# Design review: a minibinder for an Ascaridoidea PDZ protein

The starting design is a 76-residue minibinder that lays one of its strands alongside a strand of the target, a PDZ domain-containing protein from Ascaridoidea. All structures and binding changes here are computed predictions, not experimental observations.

Target sequence: MGLPYAWEQAIDSAGNLYFINHITRETTYEDPRQTASKRIVQISRDLTHGYGFVAASQRPVVVQFVSPAGPSCGKLFVNDQILTVNGINVEDATKEKVVDLIQNSNQLLTLIVSQVPLSQVTSLVHSLLIS

Starting design: ESEEERLYRLAARLFEKISSKDTFTFRLSEALAAAGDDDDGISVSDLGDFLFFGVPSSPEEFFEILRRAFRRIRRQ

Predicted complex (target, then binder):
């Protein structure tokens, strides 16, 4: 199967393959293994909650918790991998770099995120290079 | 005292300390250091290091974050 965590594939009534993310409750015709459900997310800093999410210190940094009372609710989801911060690629960045970039955002944080595990992205690149 | 009771006491103590901070971005390791003595017997190595981009809304929310972190490490 090879789908990322929480993804399931299904067939619609017309016979088209689509994909279900049971964490975000999102459906899409885009295969998350190929181009990944890369999303541009803009989060305004809240005076009470900041950006309202918590991430694990790994590469890439991964969202582990989203405060339901905060500004990331409905925009970020658990297991989102943070790929860019304000246009700067952070897939191989240290946790200190990621913290610095987000801390230095004024009131608007622009992220590109993906639910595709890095190992599957690496396998896709490998497949393209061989062929 | 159970591990969950210890985690809750830690979460409540950390929430009190981070609620007085003037920054919205911190590491769990920084919060633990700021909280002082480790009478709960829980450390960053038990929980892993997490990057907070905002203050949790409540001690209960913080507890849930710590509980998930603790379970993740124990499953490894």
């Amino acid at each position: 199967m090879g789908l990322p965590y929480a993804w399931e594939q299904a067939i619609d009534s017309a016979g088209n393959l689509y994909f279900i993310n049971h964490i975000t409750r999102e459906t899409t015709y885009e295969d998350p293994r190929q181009t990944a459900s890369k999303r541009i997310v803009q989060i305004s800093r809240d005076l009470t909650h900041g950006y309202g999410f918590v991430a694990a210190s790994q590469r890439p940094v991964v969202v582990q918790f989203v405060s339901p009372a905060g500004p990331s609710c409905g925009k970020l989801f658990v297991n989102d991998q943070i790929l860019t911060v304000n246009g700067i690629n952070v897939e191989d960045a240290t946790k200190e770099k990621v913290v610095d970039l987000i801390q230095n955002s004024n009131q608007l944080l622009t992220l590109i995120v993906s639910q595709v595990p890095l190992s599957q992205v690496t396998s896709l690149v490998h497949s393209l290079l061989i062929s | 005292e159970s591990e969950e009771e210890r985690l809750y006491r830690l979460a409540a103590r950390l929430f009190e300390k981070i609620s007085s901070k003037d920054t919205f971005t911190f590491r769990l390791s920084e919060a633990l250091a700021a909280a002082g003595d480790d009478d709960d017997g829980i450390s960053v190595s038990d929980l892993g290091d997490f990057l907070f981009f905002g203050v949790p809304s409540s001690p209960e929310e913080f507890f849930e974050i710590l509980r998930r972190a603790f379970r993740r490490i124990r499953r490894q």

The binder's second strand, including L51 and F53, forms backbone hydrogen bonds with the target between Y51 and A55. On one side, binder residues reach the target helix bearing K95, V99, I102 and Q103. On the other, the binder's third helix lies over target V54 and F65. Each trial modifies the parent sequence, meaning the best design so far.

## 1. Position 24

F to E at position 24 is a predicted gain for binding. In this binder loop, phenylalanine rests against target L47 and G50. Glutamate keeps the G50 contact and forms a salt bridge with target R45. The charge pair likely outweighs the lost packing, which includes that of binder F53 on target Y51. The swap is carried forward.

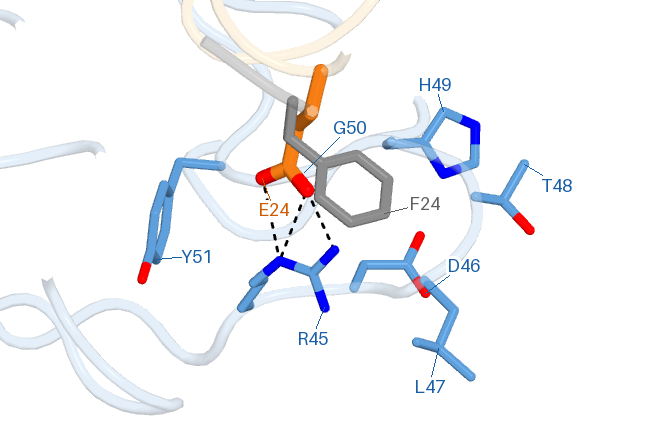
F to E at position 24, with the old side chain gray, the new one orange and target residues, including R45, L47 and G50, blue. Each close-up shows one of several predicted models, with close polar atoms joined by dashes; the discussion ignores those that don't recur across predictions.

## 2. Position 51

Per the model, L to T at position 51 probably boosts affinity for the target. Leucine on the second strand touches target S57, V61, K95 and V99. Threonine retains only V99 and the backbone bond to target A55, and binder D49 loses its salt bridge to target K95. These losses do not explain the gain, though threonine's preference for strands may contribute. The swap is kept.

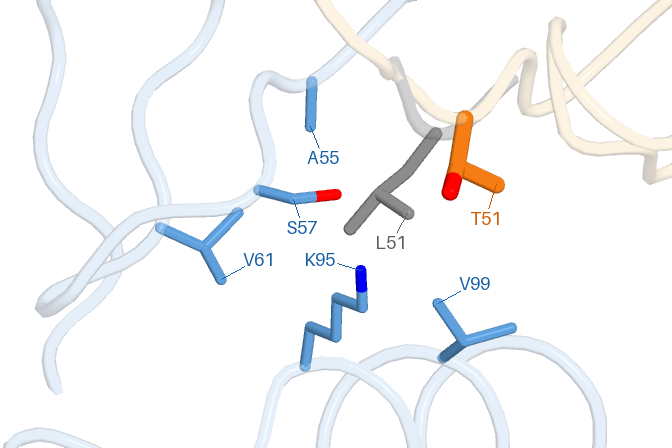
L to T at position 51, with target A55, S57, V61, K95 and V99.

## 3. Position 65

In terms of predicted binding, I to A at position 65 is a step backward from the parent sequence. Both residues touch target F65 from the third helix, but alanine offers the ring much less nonpolar surface, a plausible cause. Binder R68 also moves from that ring to target V78, and binder D49 loses its backbone bond to target S57. Isoleucine stays.

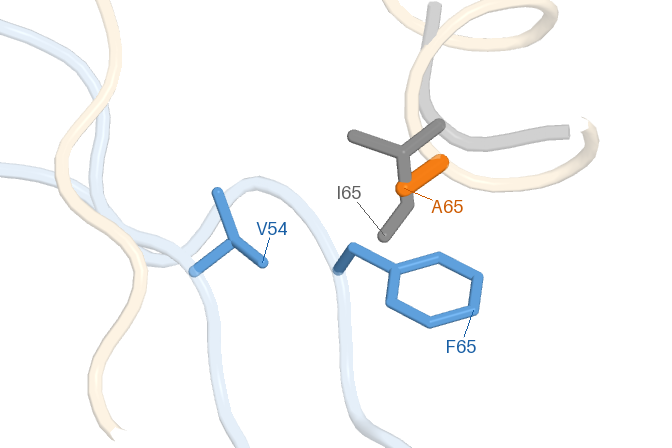
I to A at position 65, with target V54 and F65.

## 4. Position 52

F to I at position 52 is a computed loss for binding. Either side chain meets target V54, but with isoleucine, neighboring binder F53 loses its backbone bond to target Y51 and binder E24 leaves target G50. The aromatic ring may help seat the strand, so hydrophobicity alone seems insufficient. The swap is dropped.

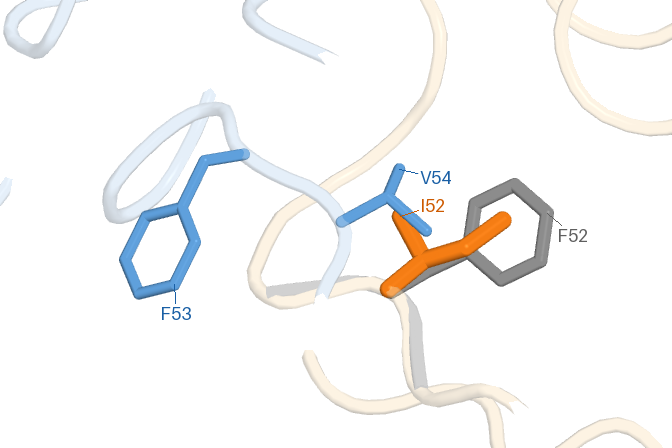
F to I at position 52, with target F53 and V54.

## 5. Positions 25 and 68

Together, T to A at position 25 and R to Y at position 68 probably lower affinity, according to the model. On the first strand, alanine still touches target Q103, as threonine does. On the third helix, arginine lies against target F65, whereas tyrosine only grazes target Q64. That weaker contact could be responsible, but the effects cannot be separated. Neither swap is kept.

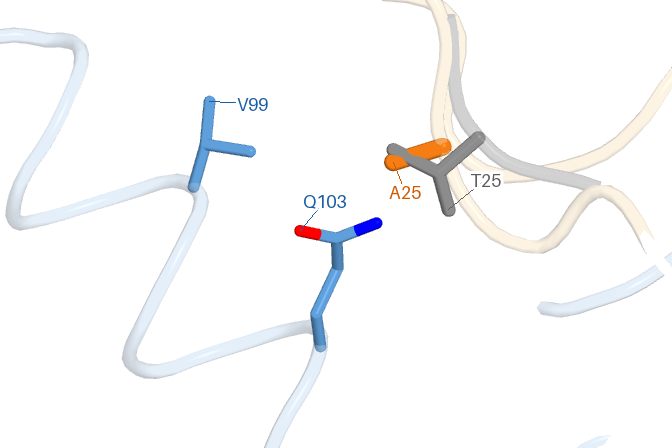
T to A at position 25, with target V99 and Q103.

## 6. Position 49

D to H at position 49 is expected to set binding back relative to the parent sequence. This loop residue keeps its backbone bond to target S57 and adds another hydrogen bond there, so the contacts offer no clear explanation. Removing a negative charge near target K95 may matter, although the parent sequence has no salt bridge there at this stage. Aspartate stays.

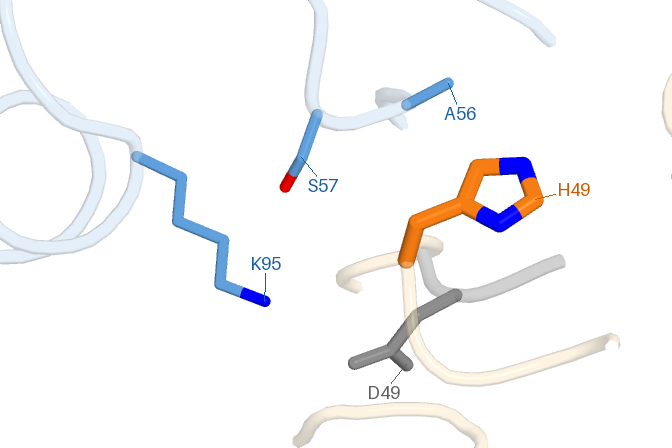
D to H at position 49, with target A56, S57 and K95.

## 7. Positions 55 and 64

V to M at position 55 with E to L at position 64 is a modelled gain for binding. Before and after, loop residue 55 only brushes target H49, and helix residue 64 only brushes target F65. Elsewhere, binder D49 regains its salt bridge to target K95, binder F50 adds packing on target A56 and Q64, and binder R68 leaves F65. Leucine may suit an aromatic neighbor better than glutamate does, but neither swap can be credited alone. Both are carried forward.

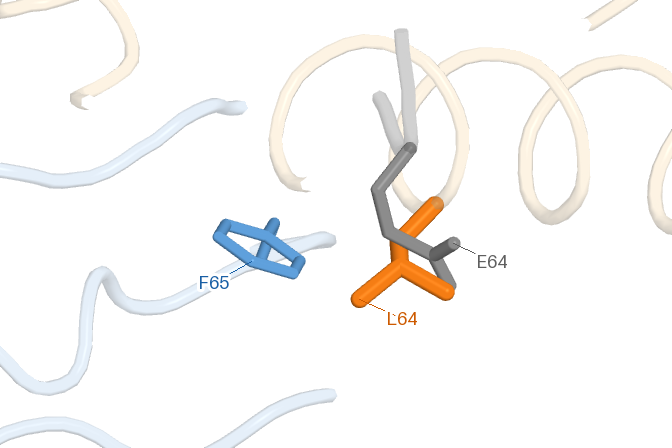
E to L at position 64, with target F65.

## 8. Position 72

The model suggests that R to Y at position 72 raises affinity. Arginine on the third helix hydrogen-bonds to target Q58. Tyrosine preserves that link and also packs against target A56 and Q64, while binder L64 settles onto target F65. Combining a broad ring with a polar tip probably explains the benefit. The swap joins the parent sequence.

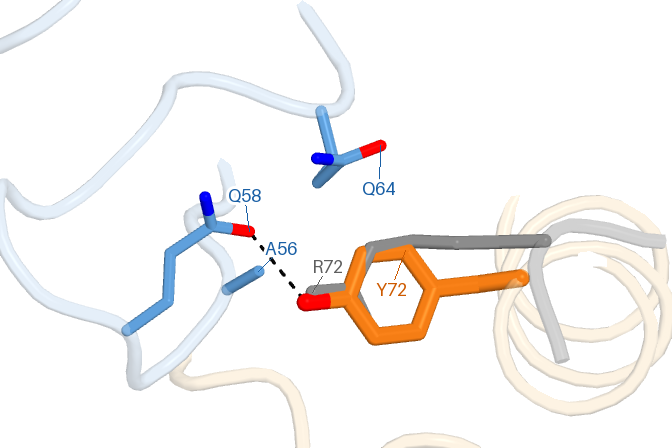
R to Y at position 72, with target A56, Q58 and Q64.

## 9. Position 72

For predicted binding, Y to L at position 72 falls short of the parent sequence. Leucine still touches target Q64, but it misses A56 and cannot hydrogen-bond to Q58 through its side chain. A shorter, purely nonpolar residue apparently does only part of tyrosine's job. Tyrosine stays.

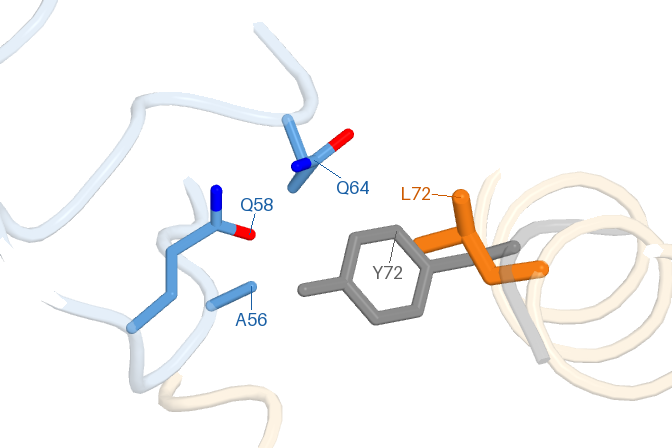
Y to L at position 72, with target A56, Q58 and Q64.

## 10. Positions 64 and 68

L to R at position 64 with R to A at position 68 is a large predicted loss for binding. Leucine's packing on target F65 disappears, and the new arginine finds no stable partner. Binder R68, which in the parent sequence now hydrogen-bonds to target Q64, becomes an alanine that skims target L128. Binder Y72 also loses target A56 and Q58. The third helix seems to lose much of its grip, though the blame cannot be divided. Both swaps are dropped.

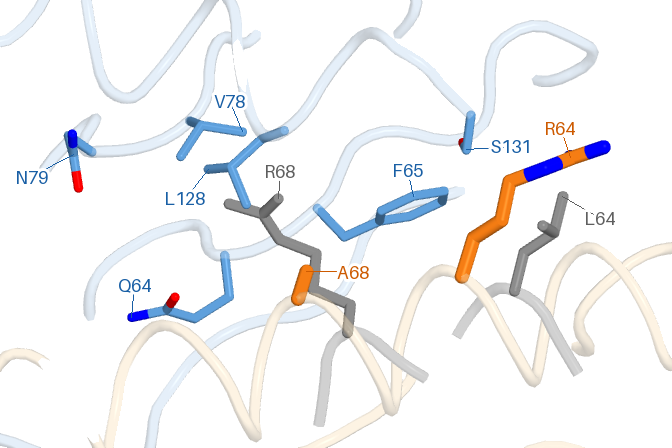
L to R at position 64 and R to A at position 68, with target Q64, F65, V78, N79 and L128.

## 11. Position 50

Per the model, F to N at position 50 probably lowers affinity sharply. Phenylalanine, in the loop just before the second strand, covers target V54, A56 and Q64. With asparagine, the binder cannot be placed reliably, so its new contacts are unknown. A small polar amide is presumably a poor cover for this largely nonpolar patch. Phenylalanine stays.

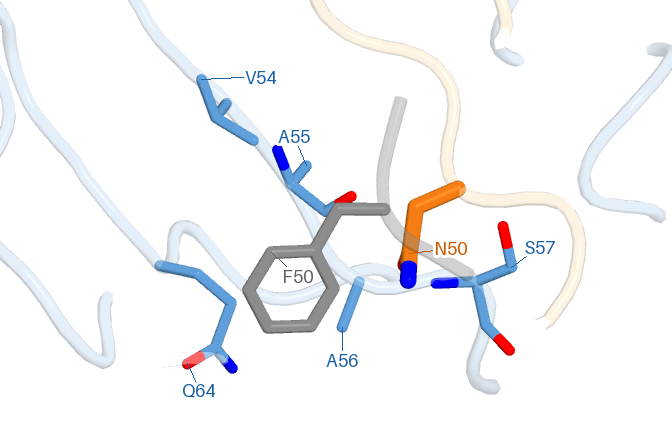
F to N at position 50, with the variant laid onto the earlier design's pose beside target V54, A56 and Q64.

## 12. Position 61

In terms of computed binding, E to Q at position 61 is roughly level with the parent sequence. Glutamine on the third helix keeps glutamate's packing on target F65 but loses its contact and hydrogen bond with target S67. Meanwhile, binder R68 gains a hydrogen bond to target N79. Either the S67 link matters little or other contacts compensate. The swap is not adopted.

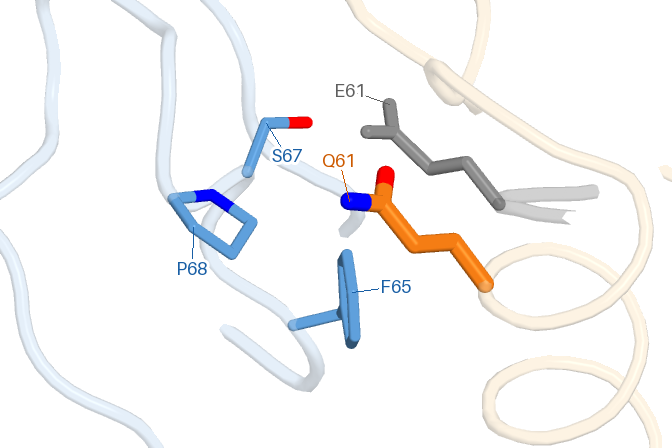
E to Q at position 61, with target F65, S67 and P68.

## 13. Position 53

F to V at position 53 is a major modelled loss for binding. Binder F53 bonds through its backbone to target Y51, G52 and F53, and its ring nestles against target F53, V99 and I102. The valine variant has no dependable predicted placement. Valine is probably too short to fill this hydrophobic site between the target's strand and helix. The swap is dropped.

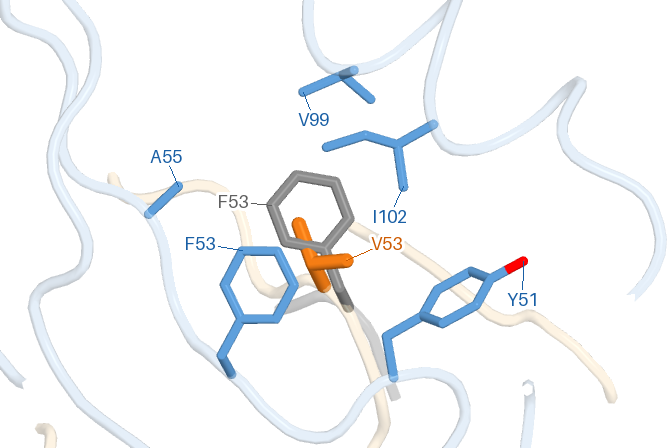
F to V at position 53, with target Y51, F53, V99 and I102.

## 14. Position 24

E to Q at position 24 probably weakens binding, by the model's estimate. Glutamine still touches target R45, but a hydrogen bond replaces the salt bridge, and the contact with target G50 is lost. Because the two side chains are so similar in shape, the result points to the negative charge as the useful feature. Glutamate stays.

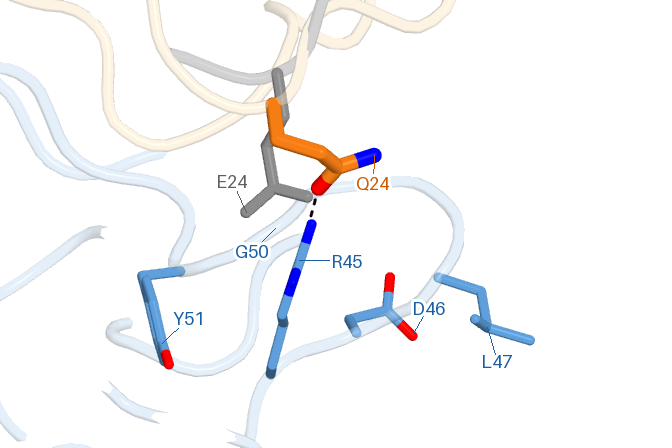
E to Q at position 24, with target R45, L47 and G50.

## 15. Position 72

Y to A at position 72 is a step down from the parent sequence in predicted binding. Alanine makes no lasting contact with the target, giving up tyrosine's packing on A56 and Q64 and its hydrogen bond to Q58. As with leucine, the likely problem is too little reach and no polar tip. The swap is dropped.

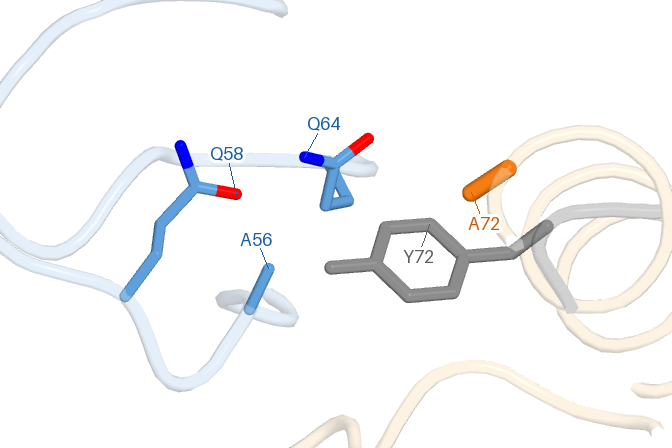
Y to A at position 72, with target A56, Q58 and Q64.

## 16. Position 50

F to H at position 50 is a predicted loss for binding, though a smaller one than with asparagine. Histidine keeps phenylalanine's contacts with target V54, A56 and Q64 and adds A55. However, binder L64 leaves target F65 and binder Y72 leaves A56. A ring appears to preserve the fit, but a smaller, more polar one seems to serve less well. Phenylalanine stays.

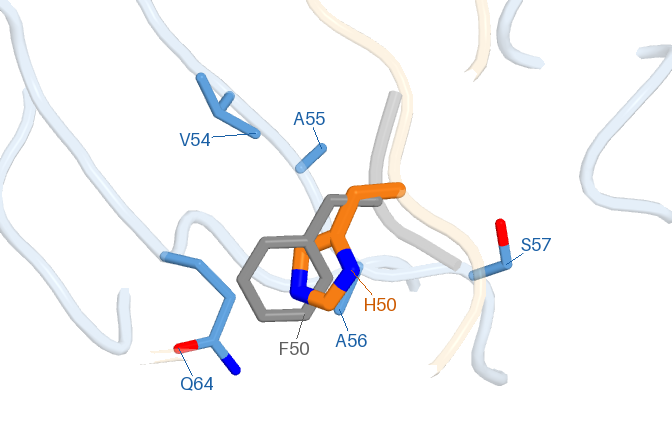
F to H at position 50, with target V54, A55, A56 and Q64.

## The final design

The best design is the one from trial 8, which carries E24, T51, M55, L64 and Y72. It is predicted to bind far better than the starting design, and its interface is modelled with confidence.

Final design: ESEEERLYRLAARLFEKISSKDTETFRLSEALAAAGDDDDGISVSDLGDFTFFGMPSSPEEFFLILRRAFRYIRRQ

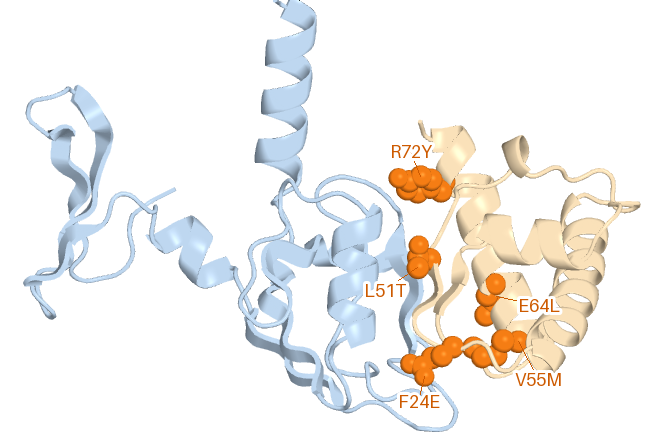
The whole final complex, with the target pale blue, the binder pale orange and side chains that differ from the start as orange spheres.

## What this target wants

The predictions favor a binder strand paired with target Y51 to A55 and anchored by phenylalanines. Binder F53 sits against target F53, V99 and I102, and binder F50 covers target V54, A56 and Q64. Valine at 53 and asparagine at 50 are the clearest single swaps to avoid. Phenylalanine also does better than isoleucine at 52, while threonine does better than leucine at 51.

On the binder's third helix, the predictions favor isoleucine over alanine at 65, against target F65, and tyrosine at 72, where it combines packing with a hydrogen bond to target Q58. Leucine at 64 and arginine at 68 are worth retaining, as is methionine at 55, though all were tested only in paired swaps. Position 61 accepts glutamate or glutamine.

In the binder's loops, the predictions favor a negative charge at 24, facing target R45, and aspartate over histidine at 49. Avoid neutralizing these acids, shrinking the aromatic anchors or making the ring at 50 more polar.